The surface at issue here is mostly loops, one of them rich in glycine, beside strands that carry aromatic side chains. It belongs to a Chryseobacterium protein annotated as an IgGFc-binding protein N-terminal domain-containing protein, and the binder is a nanobody.

The target sequence, which may be a single domain: MKKKCFTVAVAIASVMINAQTGLVGVNTSTPTNTLDVNGTARVRNLLPNTFNSSVDKVVVADADGVLKSVPANAISSSSYEVLFDLTPIIDVGISDSNPNGDDARTPVTIQNQTITLTKDALVQINFAVPIWDVFKYGTSAAPTDGGSKMLRTHLVVDNAIVVKSTNTYTNTSVGTGTGTSVEALKGVFFNTGSAFVKLTAGTHTIRLEGTCNPYITCRQGGGGQGTKFQAVALY

The starting nanobody: EVQLVESGGGLVQPGRSLTLSCAASGFTVSDYYMGWYRQAPGKQRELVAAIDDGQTAYADSVKGRFTISRDNAKNSIYLQMNSLRPEDTALYYCAALDQGEYSYYWGQGTQVTVSS

Predicted complex (target, then binder):
């Protein structure tokens, strides 16, 4: 029995020493990390644990795919930013001198806000706008013609109407046995609305504008209980 | 009885400053929406500045030049008008909102005239 069989056994044993160098490559012969997987990895039996944000860490991968840990509180949840929350708002006089007008009128700006977003957001916008001093055009008296009066407030984002809020008022007679009431509109109406709008990073405009027609004047805006104009960015 | 008394109007040169005062009686100014309005000849009355619950609003034409403020100890509101222009010439009114009736109490007004 010849020395040639003994020589082959020694050559095979030398290959096993390289697996103990402290680097492990899976599908790579040039690992650059202690464990370098050129592919995917699966861990089948991760035991469940109660999450403890004061001691547990989150595992993340960097741009090179290297796994790193971060504190659990470094991963932000959804956040929000108040862009504006106005009380009071500006009030404006609105006039329509056309006795035969229709619903289409040039709106008057009530309040305009310029906002700047540092990142894309879903923006929630809410408003409640008082409408008051609804008078017949050229007078300080409530309308008596029995016709419908259109009181409109628009929410406008980047010059596009997002919400139309309309209140229709008819000054009809209330029977008193001998006449009609002409003081049907004392106090205030409110036009309200809300929207969620997807806005990109950068500068945007959010405004309220209004109309009051036909052949009436009104004021829209001001302050007091129930007035609102606000926007919140949700991230 | 609710009363609002404006004072501090007058004739001033362009670029100068003026302070208007409004003394209130019959209510507490800190509890009310209050504002300064102005009316120039041939124009509609317009809001200049408003204050409610410590928050303020300004017309675009006066933003950065005018400041509304409140002094609760004197039961008064003020309008500080800086960098006055000829177009600020108007009769200035103090107003308080009656939230129950949603109607304003008005003062008598104080004249501001800006001219050289």
């Amino acid at each position: 029995m010849k020395k040639k069989c003994f020589t082959v056994a020694v050559a095979i044993a030398s290959v096993m020493i390289n697996a103990q160098t402290g680097l492990v490559g899976v599908n790579t012969s040039t690992p650059t990390n202690t464990l370098d997987v050129n592919g995917t990895a699966r861990v089948r039996n991760l035991l469940p644990n109660t999450f403890n944000s004061s001691v547990d860490k989150v595992v993340v991968a960097d741009a090179d795919g290297v796994l790193k840990s971060v504190p659990a509180n470094a991963i932000s949840s959804s956040s929000y930013e108040v862009l504006f929350d106005l009380t009071p708002i500006i009030d404006v006089g609105i006039s329509d001198s056309n006795p035969n007008g229709d619903d289409a009128r040039t709106p008057v700006t009530i309040q305009n806000q310029t906002i700047t977003l540092t990142k894309d957001a879903l923006v929630q916008i809410n408003f409640a706008v008082p409408i008051w001093d609804v008078f017949k055009y050229g007078t300080s008296a409530a309308p008596t013609d029995g016709g419908s009066k259109m009181l409109r407030t628009h929410l406008v984002v980047d010059n596009a109407i997002v919400v139309k809020s309309t209140n229709t008022y008819t000054n009809t007679s209330v029977g008193t046995g001998t006449g009609t009431s002409v003081e049907a509109l004392k106090g205030v109406f409110f036009n309200t609305g809300s929207a969620f709008v997807k806005l990109t990073a950068g500068t945007h405009t959010i405004r309220l504008e209004g109309t009051c027609n036909p052949y009436i004047t009104c004021r829209q805006g001001g302050g007091g209980q129930g007035t609102k104009f606000q926007a919140v960015a949700l991230y | 009885e609710v009363q609002l008394v404006e004072s501090g109007g007058g004739l001033v040169q362009p670029g100068r400053s003026l302070t208007l005062s409004c003394a209130a009686s019959g209510f507490t100014v800190s509890d009310y929406y209050m504002g300064w309005y102005r009316q120039a000849p041939g124009k509609q009355r317009e809001l200049v500045a408003a204050i409610d619950d410590g928050q303020t609003a300004y017309a675009d034409s006066v933003k950065g030049r005018f400041t509304i403020s409140r002094d609760n100890a004197k039961n008064s509101i003020y309008l500080q008008m800086n960098s006055l222009r000829p177009e600020d010439t108007a009769l200035y009114y103090c107003a308080a909102l009656d939230q129950g009736e949603y109607s304003y109490y008005w003062g008598q007004g104080t004249q501001v005239t800006v001219s050289s």

All structures and binding effects described here are computed predictions, with no laboratory measurement behind them. Numbering runs sequentially along each chain rather than by an antibody scheme. Each trial makes replacements in the baseline, the best design so far, and is compared with it.

What does A57S do in CDR2, when the starting nanobody has no reliable placement and Ala57 no assignable contacts? It gives a predicted loss. The variant's placement is uncertain too, so contacts cannot explain the result.

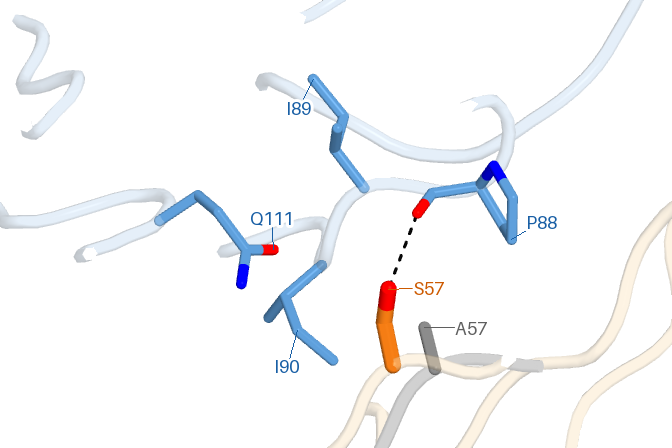
A57S near target Pro88, Ile89 and Ile90, with the old side chain gray, the new one orange and target residues blue. These views use one predicted model apiece and draw its polar contacts as dashes; the text counts only contacts that most of the models share.

How does D52Y+G54D fare, changing two CDR2 residues that also lack defined partners? Predicted affinity increases, and both replacements enter the baseline. The nanobody now has a credible pose, with Tyr52 against target Thr87, Pro88 and Gly224, while its Asp54 makes no lasting contact. A broad ring plausibly suits these loops better than a charged aspartate, though the trial does not separate the two replacements.

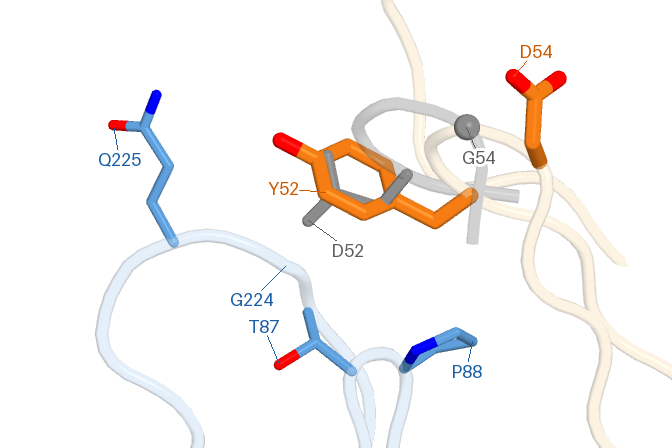
D52Y+G54D with target Thr87, Pro88, Gly224 and Gln225.

What happens with A57S now that Ala57 rests against target Ile90? The variant is predicted to bind worse. Ser57 instead touches target Pro88 and hydrogen-bonds to its backbone, which may not repay the cost of taking a hydroxyl out of water.

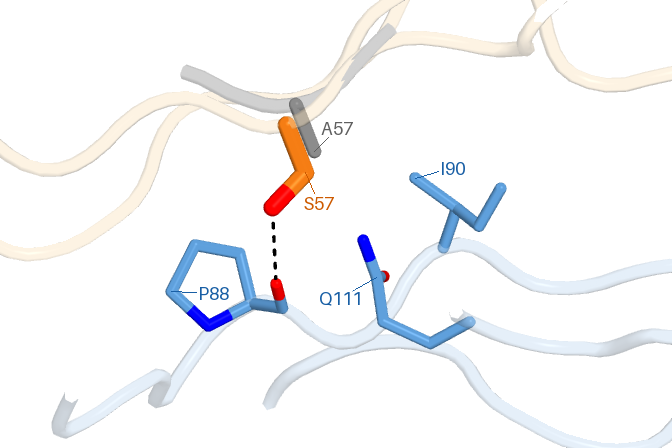
A57S with target Pro88, Ile90 and Gln111.

Where does Y52K lead, replacing the ring that lies on target Thr87, Pro88 and Gly224? To a large predicted loss. The nanobody can no longer be placed reliably, suggesting that a flexible, charged lysine is a poor substitute for tyrosine's flat packing surface.

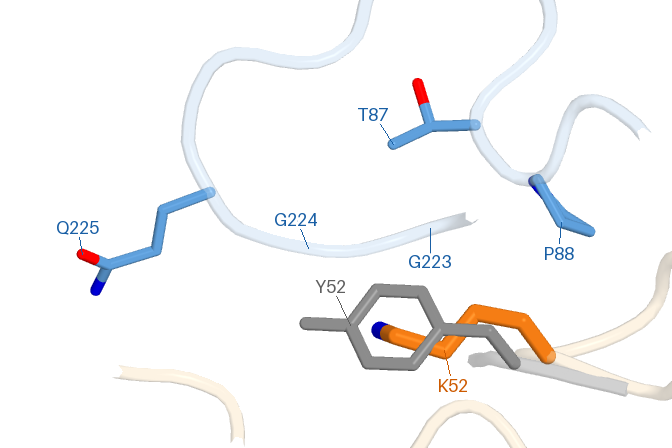
Y52K beside target Thr87, Pro88, Gly223 and Gly224.

What comes of Y58M, at a CDR2 tyrosine that only grazes target Ile90? The design is predicted to bind better and becomes the baseline. Met58 also just brushes Ile90, and the binder's Gln55 stops packing against target Thr87. These contacts offer no clear reason for the gain.

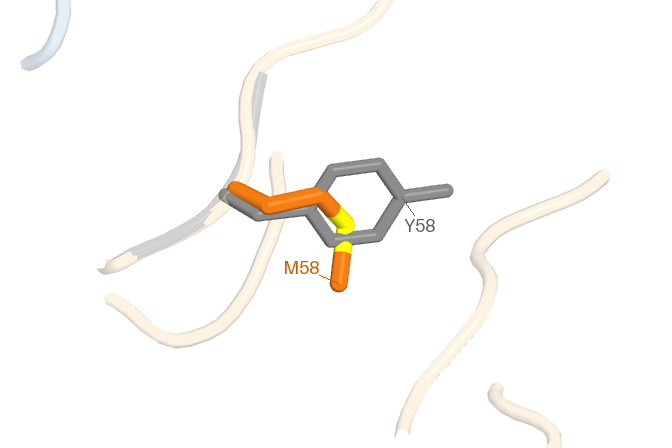
Y58M, with the old binder laid onto the new pose and no target residue close enough to draw.

How does A57S behave in this baseline, where Ala57 has no consistent partner? Predicted affinity decreases. Ser57 again hydrogen-bonds to the backbone of target Pro88, a reminder that an added hydrogen bond need not improve a design.

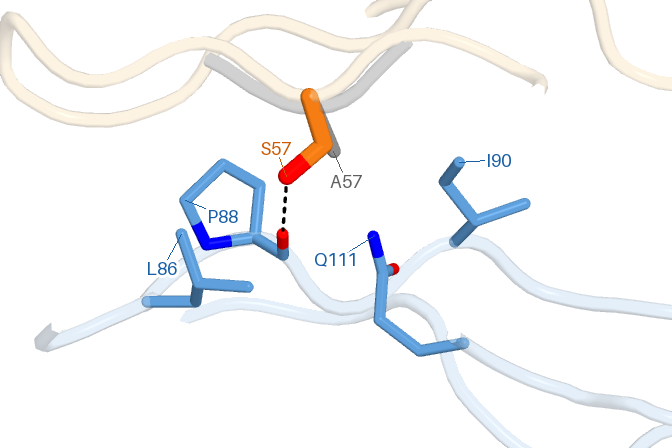
A57S near target Leu86, Pro88 and Ile90, with the old binder laid onto the new pose.

What about Q99S in CDR3, where Gln99 lightly touches target Gly224 and Gln225? This design is predicted to bind much more tightly, and Ser99 is carried forward. It sits against target Phe190 and hydrogen-bonds to the backbone of Gln225. The shorter side chain probably fits a space where glutamine cannot position its polar end usefully.

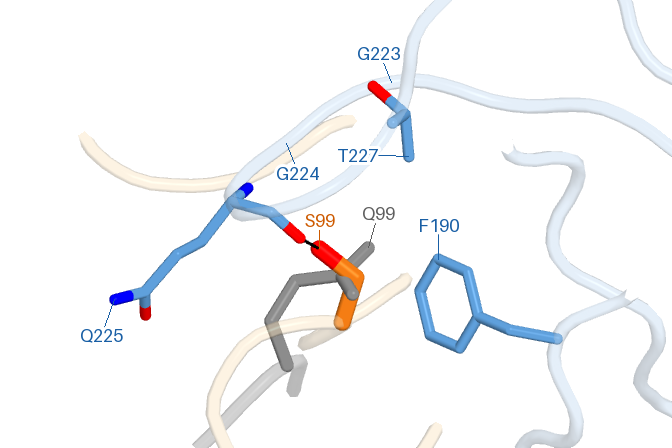
Q99S among target Phe190, Gly224, Gln225 and Thr227.

What follows from Y33H+G100A? In CDR1, Tyr33 lies against target Pro88, Asp91, Gly222 and Gly223 and hydrogen-bonds to both the backbone and side chain of Asp91, while CDR3's Gly100 skims target Gln225. The result is a far poorer predicted binder, with no dependable pose. Histidine may be too short to bridge the two target loops, although G100A could contribute.

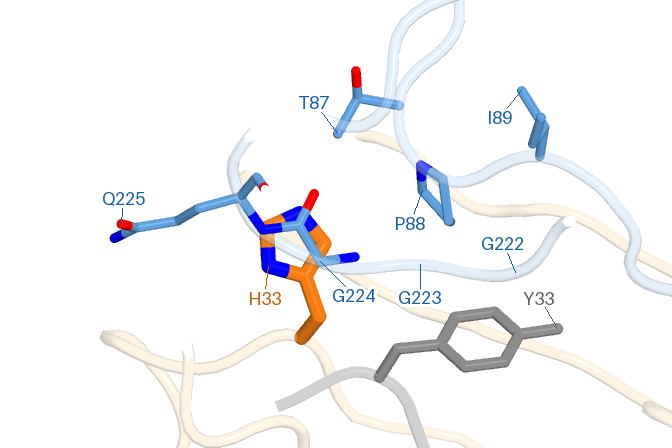
Y33H with target Pro88, Ile89, Gly222 and Gly223.

How does Q55R+S103T compare? The binder's Gln55, in CDR2, touches target Pro88 and hydrogen-bonds to the backbone of Thr87, while its Ser103, in CDR3, just reaches target Val188. Predicted affinity decreases sharply. Arg55 leans on target Thr87 without the hydrogen bond, and Thr103 finds no regular partner. Losing that bond may matter, but neither replacement is tested alone.

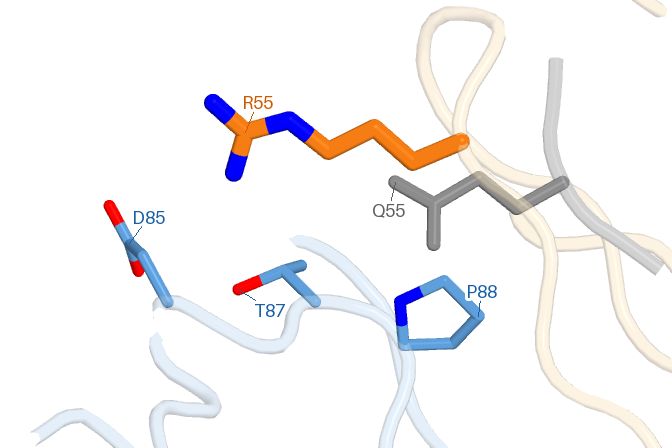
Q55R near target Asp85, Thr87 and Pro88.

What is the effect of A57S+G100E, with Ala57 currently against target Ile90 and Gly100 at the edge of target Gln225? It is a large predicted loss. Ser57 keeps the Ile90 contact and Glu100 presses against Gln225, so lost packing is no obvious explanation. Serine's earlier penalty may be compounded by an added charge or a less flexible CDR3.

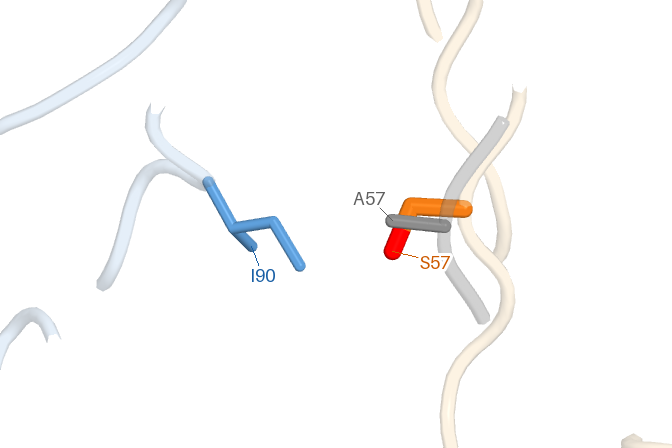
A57S beside target Ile90.

And Y33E+A57L, changing the tyrosine bonded to target Asp91 and the alanine on target Ile90? The pair is predicted to bind far more weakly, and no trustworthy pose emerges. Glutamate would remove the ring and bring negative charge near Asp91, while leucine might crowd its site.

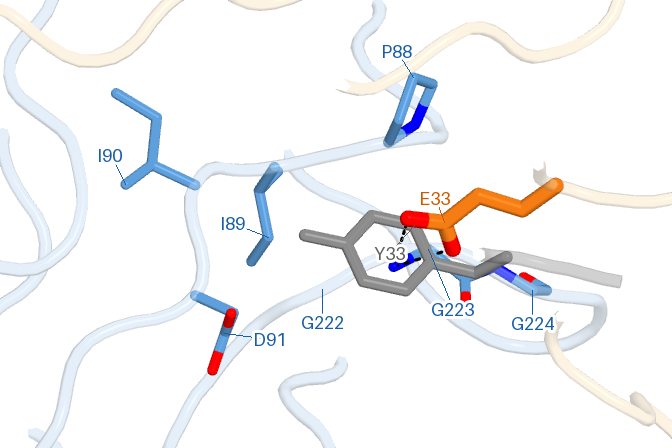
Y33E with target Pro88, Asp91, Gly222 and Gly223.

What does L97Y do, given that CDR3's Leu97 nestles among target Pro130, Trp132, Val188 and Gly222? Predicted affinity decreases steeply. Tyr97 touches target Val188 and Gly223 but loses leucine's other partners. Some contacts appear elsewhere, including binder Leu47 on target Ile90, yet binder Tyr33 loses its packing and backbone bond with target Asp91, and binder Tyr37 leaves target Arg219. The larger ring seems to fit poorly and disturb its neighbors.

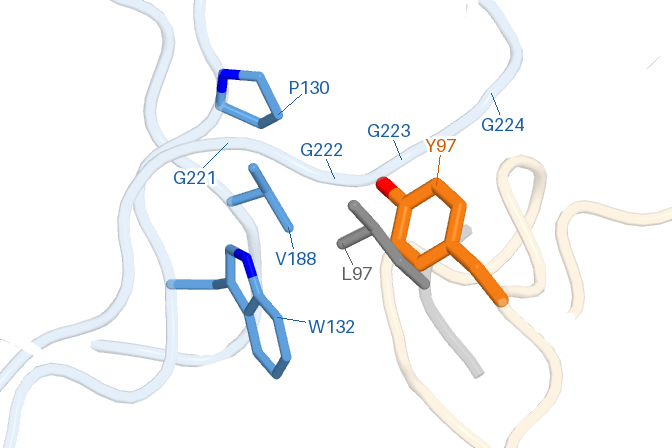
L97Y among target Pro130, Trp132, Val188 and Gly222.

How does Y33T fare, putting a small hydroxyl-bearing residue in place of the ring between target Asp91 and the glycine loop? It is predicted to bind much worse. Thr33 touches target Gly223 and hydrogen-bonds to the backbones of Gly223 and Gly224, but no longer engages Asp91. The pose shifts, adding some contacts and breaking others, such as binder Leu97 with target Pro130. Threonine apparently holds only one of the loops that tyrosine spans.

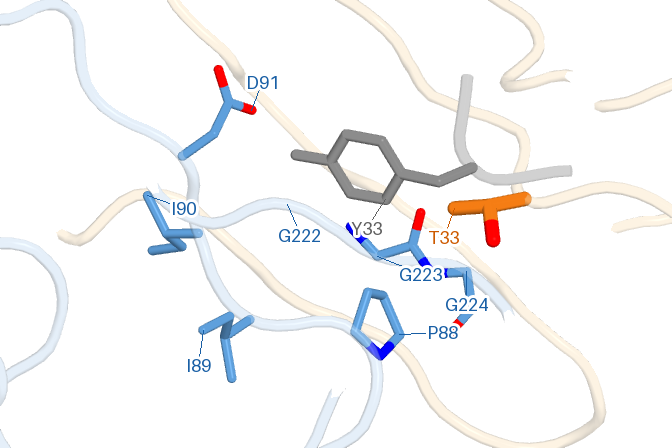
Y33T near target Asp91, Gly223 and Gly224.

What happens with Y33W+S103T, which alters the ring on target Pro88 and Asp91 and the serine near target Val188? A large predicted loss follows, and the binding arrangement becomes uncertain. Tryptophan is aromatic but bulkier and lacks tyrosine's hydroxyl, a possible cause that cannot be separated from S103T.

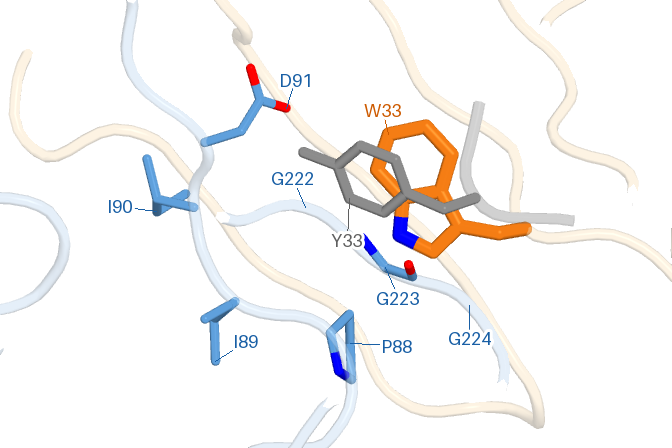
Y33W with target Pro88, Asp91, Gly222 and Gly223.

Where does A57I+L97Q lead, with Ala57 on target Ile90 and Leu97 in the patch around target Trp132? The design is a much poorer predicted binder and has no reliable pose. Glutamine would put a polar amide into largely nonpolar surroundings, and isoleucine adds branched bulk, so either could be responsible.

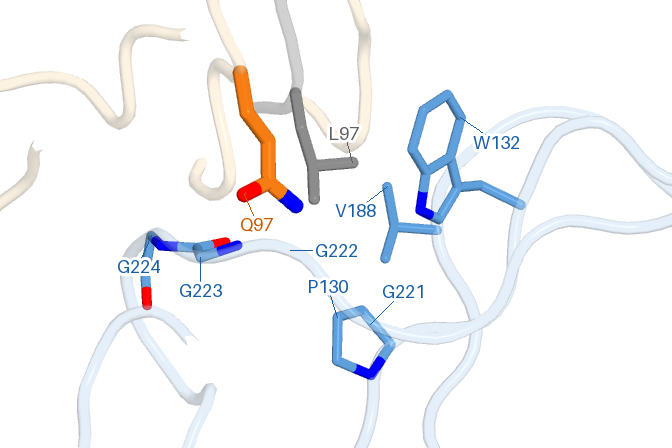
L97Q among target Pro130, Trp132, Val188 and Gly222.

What does Y33L make of tyrosine's place against target Pro88, Asp91 and the glycine loop? Predicted affinity decreases greatly, leaving the nanobody's position unresolved. Leucine offers neither a flat ring nor a hydroxyl, which suggests that hydrophobicity alone is insufficient here.

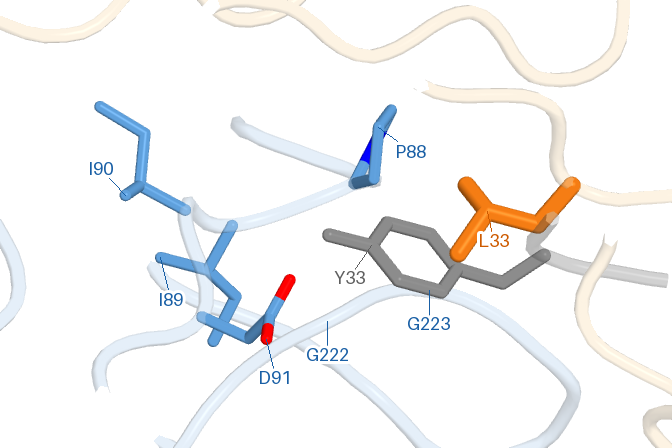
Y33L beside target Pro88, Asp91, Gly222 and Gly223.

And how does Y33I fare in place of the same Asp91-bonded tyrosine? It too is predicted to bind far more weakly, with no convincing placement. Isoleucine branches close to the backbone and presumably cannot reproduce tyrosine's reach or hydrogen bonding.

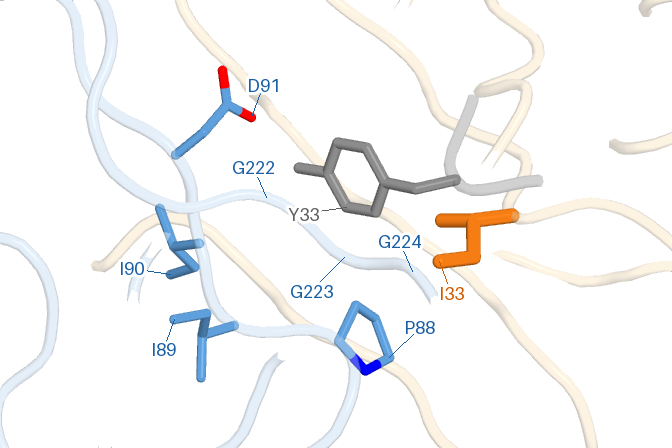
Y33I with target Pro88, Asp91, Gly222 and Gly223.

The best design overall is D52Y+G54D+Y58M+Q99S, a far better predicted binder than the start, with a confidently modelled interface.

Its sequence: EVQLVESGGGLVQPGRSLTLSCAASGFTVSDYYMGWYRQAPGKQRELVAAIYDDQTAMADSVKGRFTISRDNAKNSIYLQMNSLRPEDTALYYCAALDSGEYSYYWGQGTQVTVSS

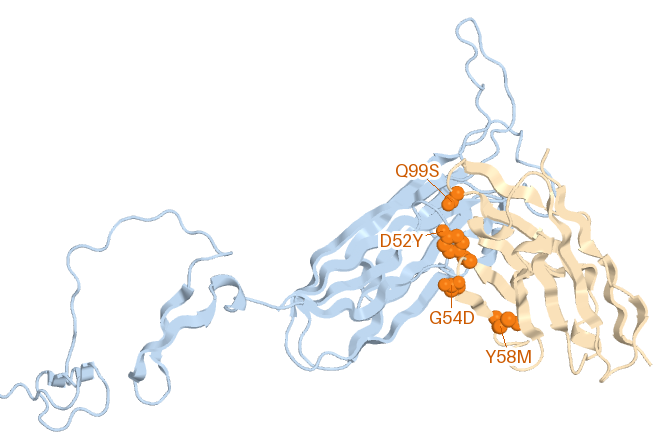
The final complex, with the target pale blue, the binder pale orange and side chains that differ from the start as orange spheres.

Against this target, the predictions favor tyrosine at binder position 33, bridging target Asp91 and the glycine loop, and another at 52, lying across target Thr87, Pro88, Gly223 and Gly224. In CDR3 they favor leucine at 97 for the nonpolar patch of target Pro130, Trp132 and Val188, and a small serine at 99 that bonds to the backbone of target Gln225. In CDR2, they support keeping Gln55 and Ala57, and prefer methionine to tyrosine at 58 for unclear reasons.

Several untested binder residues complete the modelled interface. Tyr102 pairs backbone to backbone with target Val188 and touches Phe190, Tyr104 and Trp106 cover target Trp132 and Asp133, framework Tyr37 bonds to target Asp91, and the backbone of framework Arg45 bonds to target Arg219.

The predictions argue against threonine or aliphatic side chains at binder position 33, lysine at 52, serine at 57 and tyrosine at 97. The other replacements tried at 33, 55, 57, 97, 100 and 103 appear only in losing pairs, so their individual effects remain uncertain. Overall, the favored side chains are those sized to pack against these loops while preserving the hydrogen bonds around them.